User: The target is a CheW-like domain-containing protein from Erwiniaceae: MSIQHLLLSTDGGAVIIESEQLESELVIPPHLQTLTGGEADSDIGHRVAVTKHYCKGRYYAVALDRHAASNEIDDVIDLLHPAPLE

The starting antibody Fv, numbered sequentially along each chain (H: heavy, L: light, target residues unprefixed), is: VH: EVQLVESGAEVKKPGSSVKVSCMASGGSLSKYAVSWVRQAPGQGLEWMGGIFLITGIPNYAQKFQGRVTITADASTSTVYMELSSLRSEDTAVYYCARDSPKSEFSYGWGPLDVWGQGTTVTVSS VL: QSALTQPASLSGSPGQSITISCSGSSSDIGYFNSVSWYQQHPGKAPKLIIYDVSKRPSGVSDRLSGSKSGTTASLTISGLQAEDEADYYCSSLNSKRIRVFGGGTKLTVL

Modelled complex:
């Protein structure tokens, strides 16, 4: 069984990312064929801290790659229904 | 079946602004983003920007940054695009289109699976 | 000017197959498998015909197929019919998740 992490991405969207365990950080790796020599490509691999977010009696693993207020995070949880941490 | 209905054609003078509306019928846009795409006469498609309805967060193409404002009313499933400081080069058909990422595990930018009928904006003196 | 390059025009005879290419930089088309294709008849809004490189929406003919190799995507239309005469646009999300379009291809069926 995997742990679901809710990533709020810089483009304004959100995605559920699964790992075998609760991570302290997500590494947001580019596509497998990443830009070669992409010295100017700031999107190749970066780290996003994971926090526990409390919502409606449950905790969720959340990674914020943008600023988000607590109610915005709650709205995204209600939209995508990530599995809570327990 | 969801349809996007845009507001009617506009004739505008240079230097003015235009605001086009795009409303969903037969369904809700609350789980989606909406993009605005324009097409000048005889030209191709050009992405201007879009907005996520649940969060109200817009994203703009660099070319239009500072002149375009995109807003949404999630309760009415309506999106608005306002383009200011109009020039003759802004004469085009303006489409709204629904971004659908085709994944239950995400929302965000995706294929444009539903399009409005287009709004013709003519900028002339 | 378009981030993705398509031929400006192509033609074919009824019953033939044609392939429309769409190429760009790694950051514009090679980063995600997000290529989509749109068909536009004169005076009409574009219509989604291919998404995620090769998938067809419900109601789109199986004569239309899509593929990608490296930084070149292709739309193939088999068994050309008069109704296939239209403008075709490829699109992708670039590495910054900004939508980019090709310049369009006018397909004529002779």
């Amino acid at each position: 069984m995997s742990i679901q992490h809710l990533l709020l991405s810089t483009d304004g969207g959100a995605v559920i990312i699964e790992s075998e365990q609760l991570e302290s950080e997500l590494v947001i790796p580019p596509h497998l064929q990443t830009l070669t020599g992409g010295e100017a490509d700031s999107d190749i691999g970066h780290r996003v801290a994971v926090t526990k977010h409390y919502c409606k009696g449950r905790y969720y693993a959340v990674a914020l790659d943008r600023h988000a207020a607590s109610n915005e995070i709650d709205d995204v949880i209600d939209l995508l229904h990530p599995a809570p941490l327990e | 079946e969801v349809q996007l209905v845009e507001s009617g054609a506009e004739v505008k003078k240079p230097g003015s602004s235009v605001k086009v509306s795009c409303m969903a019928s037969g369904g809700s846009l609350s789980k989606y983003a909406v993009s605005w795409v324009r097409q000048a006469p005889g030209q191709g498609l050009e992405w201007m920007g879009g907005i996520f309805l649940i969060t109200g967060i817009p994203n703009y193409a660099q070319k239009f940054q500072g002149r375009v404002t995109i807003t949404a009313d999630a309760s009415t499933s309506t999106v608005y695009m306002e383009l200011s400081s109009l020039r003759s080069e802004d004469t085009a058909v303006y489409y709204c289109a629904r971004d659908s990422p085709k994944s239950e595990f995400s929302y965000g930018w995706g294929p444009l699976d539903v399009w409005g009928q287009g709004t013709t904006v003519t900028v002339s003196s | 000017q378009s981030a993705l390059t398509q031929p400006a025009s192509l033609s074919g005879s009824p019953g033939q197959s044609i392939t429309i290419s769409c190429s760009g930089s790694s950051s514009d088309i090679g980063y995600f498998n997000s290529v989509s294709w749109y068909q536009q008849h004169p005076g009409k809004a574009p219509k989604l015909i291919i998404y995620d490189v090769s998938k067809r929406p419900s109601g789109v003919s199986d004569r239309l197929s899509g593929s990608k190799s490296g930084t070149t995507a292709s739309l193939t239309i088999s068994g050309l019919q008069a109704e296939d005469e239209a403008d075709y646009y490829c699109s992708s999300l670039n590495s910054k998740r900004i939508r980019v379009f090709g310049g369009g291809t006018k397909l004529t069926v002779l």

All structures and binding changes here are computed predictions, not laboratory measurements.

What does L:G30S do?

Model: Predicted binding is essentially unchanged, so the parent sequence stays. Neither residue holds a target contact at this CDR-L1 position. The pose shifts, adding contacts with Q33 and T34 but breaking the salt bridge from L:R97 to D11.

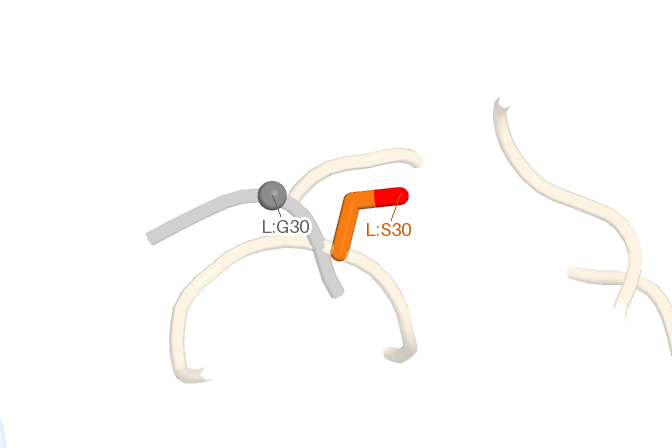
L:G30S, old side chain gray and new orange, with no target residue (blue in other close-ups) near enough to draw. These views use one predicted model apiece and draw its polar contacts as dashes; the text goes by what most predictions agree on, which may be fewer bonds.

User: What about H:F105R with L:I98G?

Model: Computed binding drops sharply, and no reliable pose emerges. In CDR-H3, H:F105 lies against I16 and pairs with its backbone, while L:I98 has no steady contact. Charged arginine may suit that hydrophobic spot poorly, though either swap could be responsible.

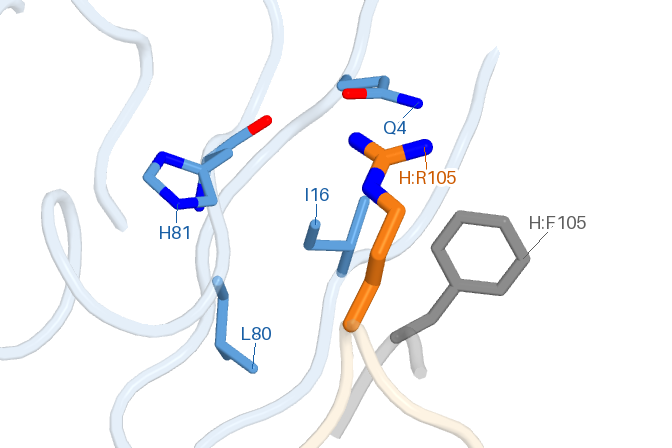
H:F105R overlaid on the parent pose, near Q4, I16, L80 and H81.

User: And H:Y107V with L:G30R?

Model: Predicted binding is stronger, and this becomes the parent sequence. Valine keeps the backbone hydrogen bond to A14 but gives up tyrosine's packing against G13, A14 and L79. L:R30 has no steady partner here.

The pose shifts: in CDR-H2, H:T55 bonds to the G12 backbone and H:I57 meets G12 and R66, while H:W109 and L:R97 lose bonds to D11. A smaller side chain may let CDR-H2 settle closer, but neither swap is tested alone.

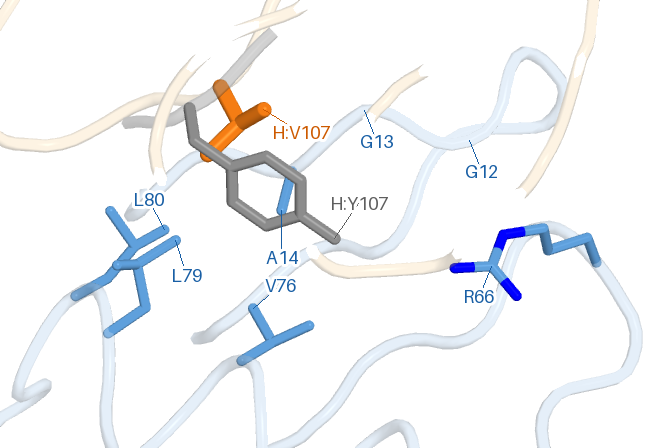
H:Y107V among G13, A14, L79 and L80.

User: How about H:G108A with L:S95D?

Model: Computed binding goes up, and both swaps carry forward. Neither new residue makes a steady contact, and the serine in CDR-L3 only grazes L35, T36 and G37. Elsewhere, H:V107 reaches L80 and L:R97 regains its D11 salt bridge. The benefit may be indirect, perhaps through alanine stiffening CDR-H3.

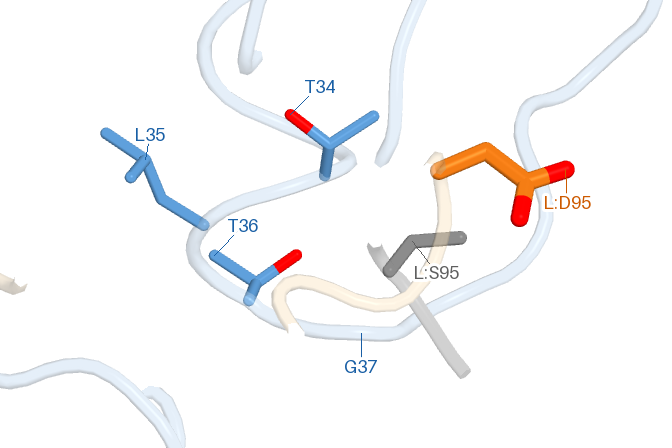
L:S95D beside T34, L35, T36 and G37.

User: What happens with H:V107G and L:Y31L?

Model: This variant is far less likely to bind, by the model, and cannot be placed reliably. Glycine removes the side chain touching L80 and may loosen the backbone paired with A14. L:Y31 only brushes T34, but its replacement could also contribute.

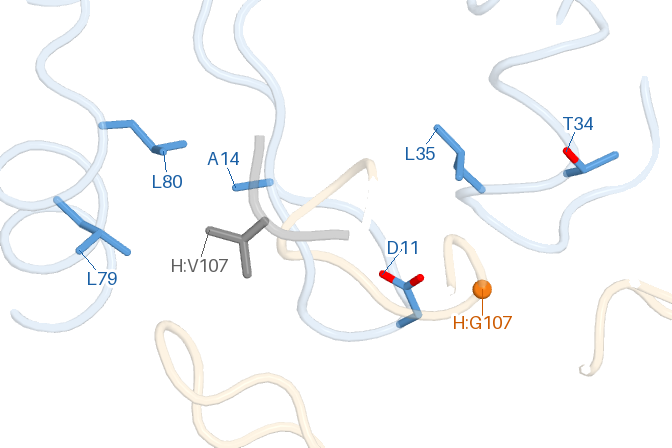
H:V107G overlaid on the parent pose, near A14, L79 and L80.

User: And H:F52N with L:K96E?

Model: Predicted binding is much weaker, with no dependable pose. The H:F52 ring covers D11, G12 and G13, whereas L:K96 has no steady contact. Glycines expose flat backbone that plausibly suits a ring better than small, polar asparagine, although the charge reversal may matter too.

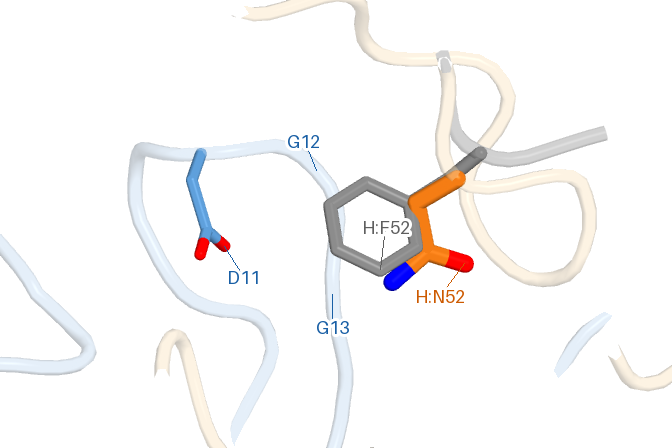
H:F52N overlaid on the parent pose, by D11, G12 and G13.

User: What about H:V107L with L:D95Y?

Model: The variant is far inferior by the score, and its placement is uncertain. Leucine branches farther out than valine and may fit poorly between A14 and L80. Alternatively, tyrosine may add awkward bulk where L:D95 has no steady partner.

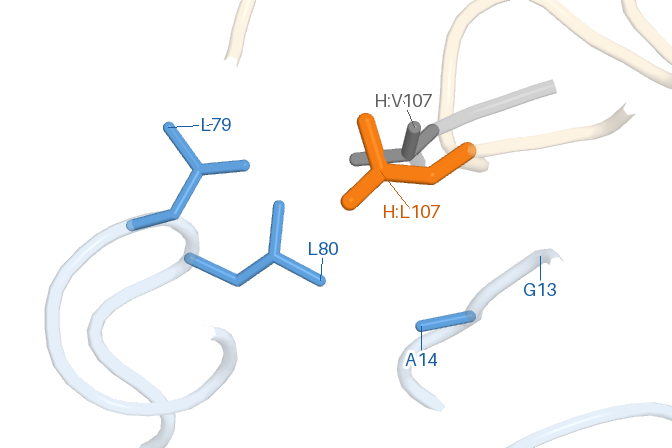
H:V107L with G13, A14, L79 and L80.

User: And H:V107M alone?

Model: Predicted binding is about the same, so valine stays. Methionine preserves the A14 bond and touches G13 and L79 instead of L80. The pose shifts and CDR-H2 loses contacts with D11, G12 and R66, possibly cancelling any gain.

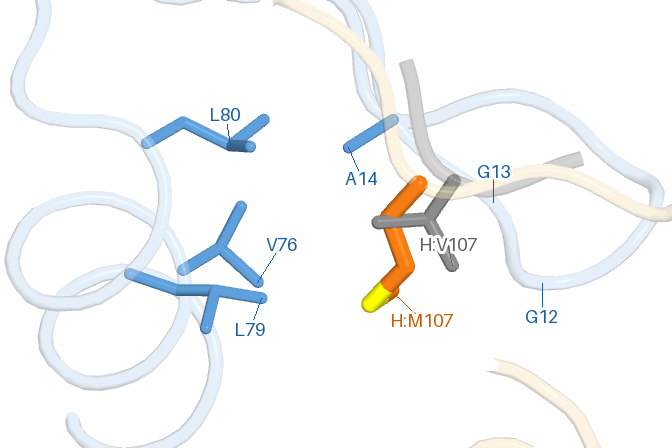
H:V107M amid G13, A14, L79 and L80.

User: What does L:Y31R do?

Model: Predicted binding is improved, making this the parent sequence. Tyrosine's faint contact with T34 gives way to arginine's faint contact with G38 and E39. L:D95 gains a hydrogen bond to the target's H31, while L:R97 loses its D11 salt bridge. Positive charge may suit this acidic loop, though L:R31 forms no salt bridge itself.

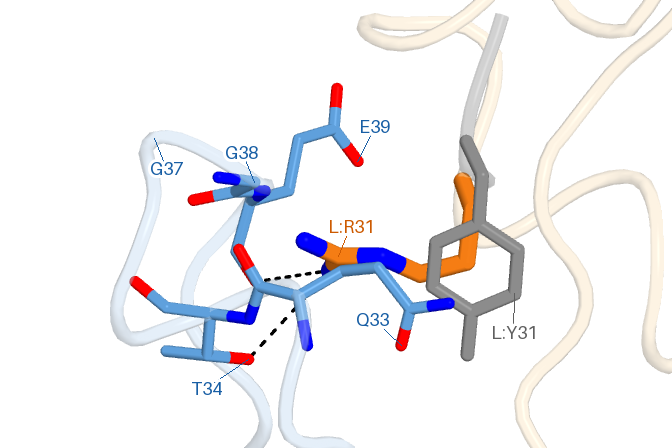
L:Y31R near T34, G38 and E39.

User: How about H:S106F with L:R31H?

Model: Computed binding goes down. Phenylalanine retains serine's contact with V15 and adds L35 and T36, while histidine meets the target's H31 and bonds backbone to backbone with E39. These added contacts do not explain the decline, though losing arginine's charge might.

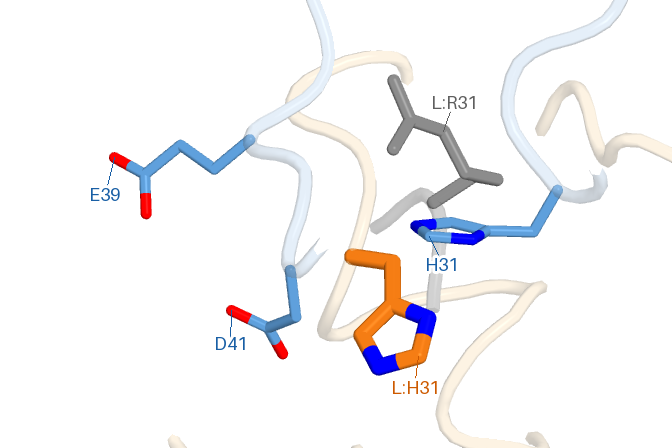
L:R31H with the parent overlaid on the new pose, near the target's H31, E39 and D41.

User: And L:R30G with L:D95I?

Model: Predicted binding is reduced. In the current parent sequence, L:R30 forms a salt bridge with D41 and L:D95 hydrogen-bonds to the target's H31. Both links vanish, and isoleucine rests against A40 instead. The shifted pose adds contacts with T34 and restores the salt bridge from L:R97 to D11, apparently without compensating.

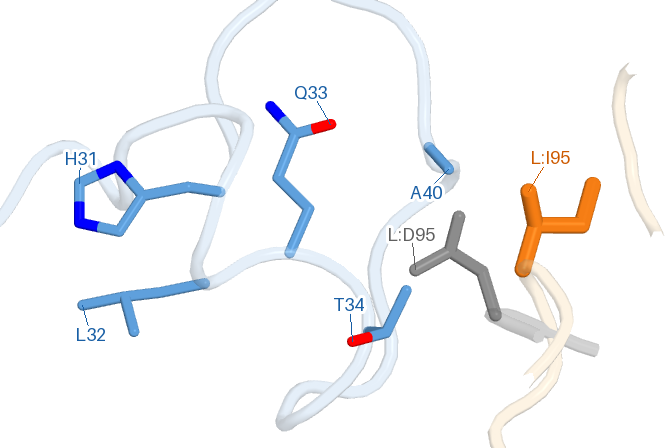
L:D95I beside the target's H31, T34 and A40.

User: What about H:V107I with L:R31L?

Model: This variant is less likely to bind, by the model. Isoleucine keeps the A14 and L80 contacts and adds L79. Leucine loses arginine's light touch on G38 and E39, and H:N59 stops packing against D11. Lost positive charge is again plausible, but so is extra bulk at H:107.

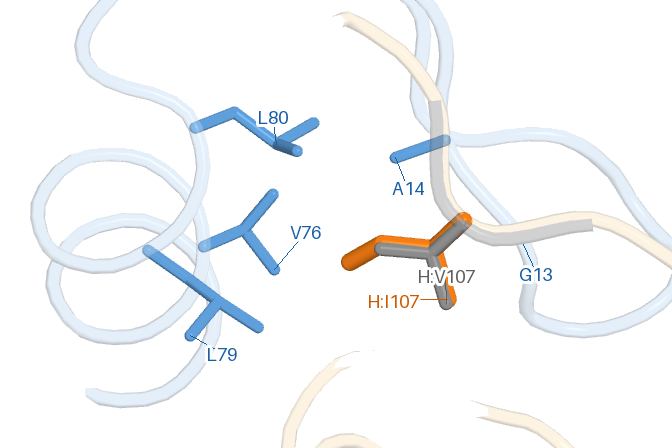
H:V107I among A14, L79 and L80.

User: What does H:V107M do in this parent sequence?

Model: Predicted binding is weaker. Methionine keeps the backbone bond and trades L80 for packing against G13, A14 and L79, while L:R97 picks up L32 and the D11 salt bridge. The contacts offer no clear cause, but a swap that is neutral alongside L:Y31 is unfavorable alongside L:R31.

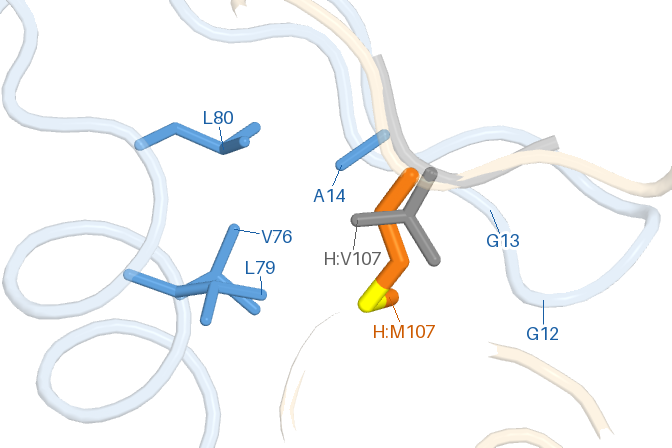
H:V107M beside G13, A14, L79 and L80.

User: And L:L93T?

Model: Computed binding falls steeply, leaving no trustworthy pose. L:L93, in CDR-L3, rests against Q33 in a target helix. Shorter, more polar threonine may lose that packing or alter the loop's shape.

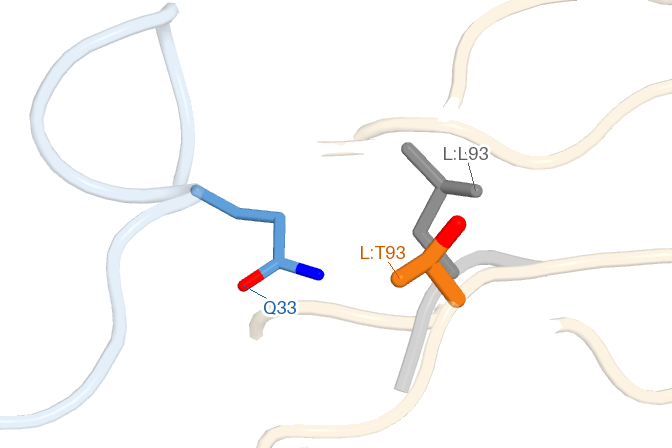
L:L93T overlaid on the parent pose, next to Q33.

User: How about H:K31Y with L:N33H?

Model: Predicted binding is greatly reduced. Tyrosine in CDR-H1 touches L79 as lysine does, and neither residue at L:33 has a steady contact. The pose shifts and L:D95 loses its hold on the target's H31, which may explain only part of the drop.

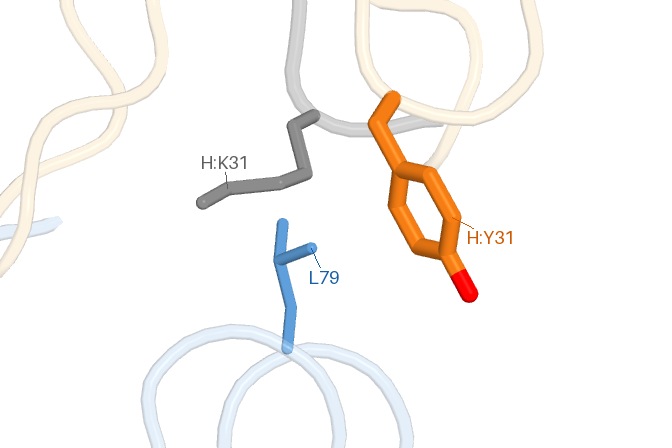
H:K31Y next to L79.

User: Which design is best overall, and what does this target want?

Model: The best carries H:Y107V, H:G108A, L:G30R, L:Y31R and L:S95D, and its predicted binding is far stronger than the starting design's: VH: EVQLVESGAEVKKPGSSVKVSCMASGGSLSKYAVSWVRQAPGQGLEWMGGIFLITGIPNYAQKFQGRVTITADASTSTVYMELSSLRSEDTAVYYCARDSPKSEFSVAWGPLDVWGQGTTVTVSS VL: QSALTQPASLSGSPGQSITISCSGSSSDIRRFNSVSWYQQHPGKAPKLIIYDVSKRPSGVSDRLSGSKSGTTASLTISGLQAEDEADYYCSSLNDKRIRVFGGGTKLTVL

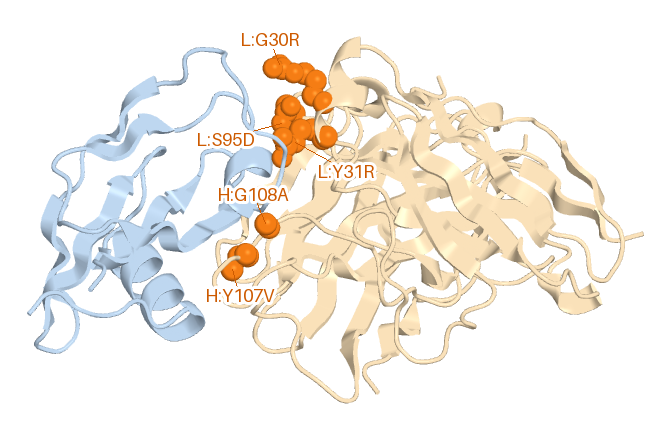
The final complex, target pale blue and binder pale orange, with side chains changed from the start as orange spheres.

The predictions favor a CDR-H3 that pairs with the target's strand, using the backbones of H:F105 at I16 and H:V107 at A14. Compact, hydrophobic valine is preferred at H:107, with small residues on either side. In CDR-H2, they favor aromatic H:F52 over D11 to G13, supported by hydrogen bonds from H:T55 and H:N59. H:W109 also bonds to D11, while H:K31 and H:I54 lie against the helix at L79.

On the light chain, they favor arginines at L:30 and L:31 near acidic D41 and E39, leucine at L:93 against Q33, and aspartate at L:95 bonding to the target's H31.

They disfavor threonine at L:93 and, in this design, methionine at H:107. Paired swaps also caution against removing the H:F52 or H:F105 rings or those light-chain charges, placing glycine or leucine at H:107, and combining H:K31Y with L:N33H. Neither extra contacts nor a salt bridge to D11 reliably improves predicted binding.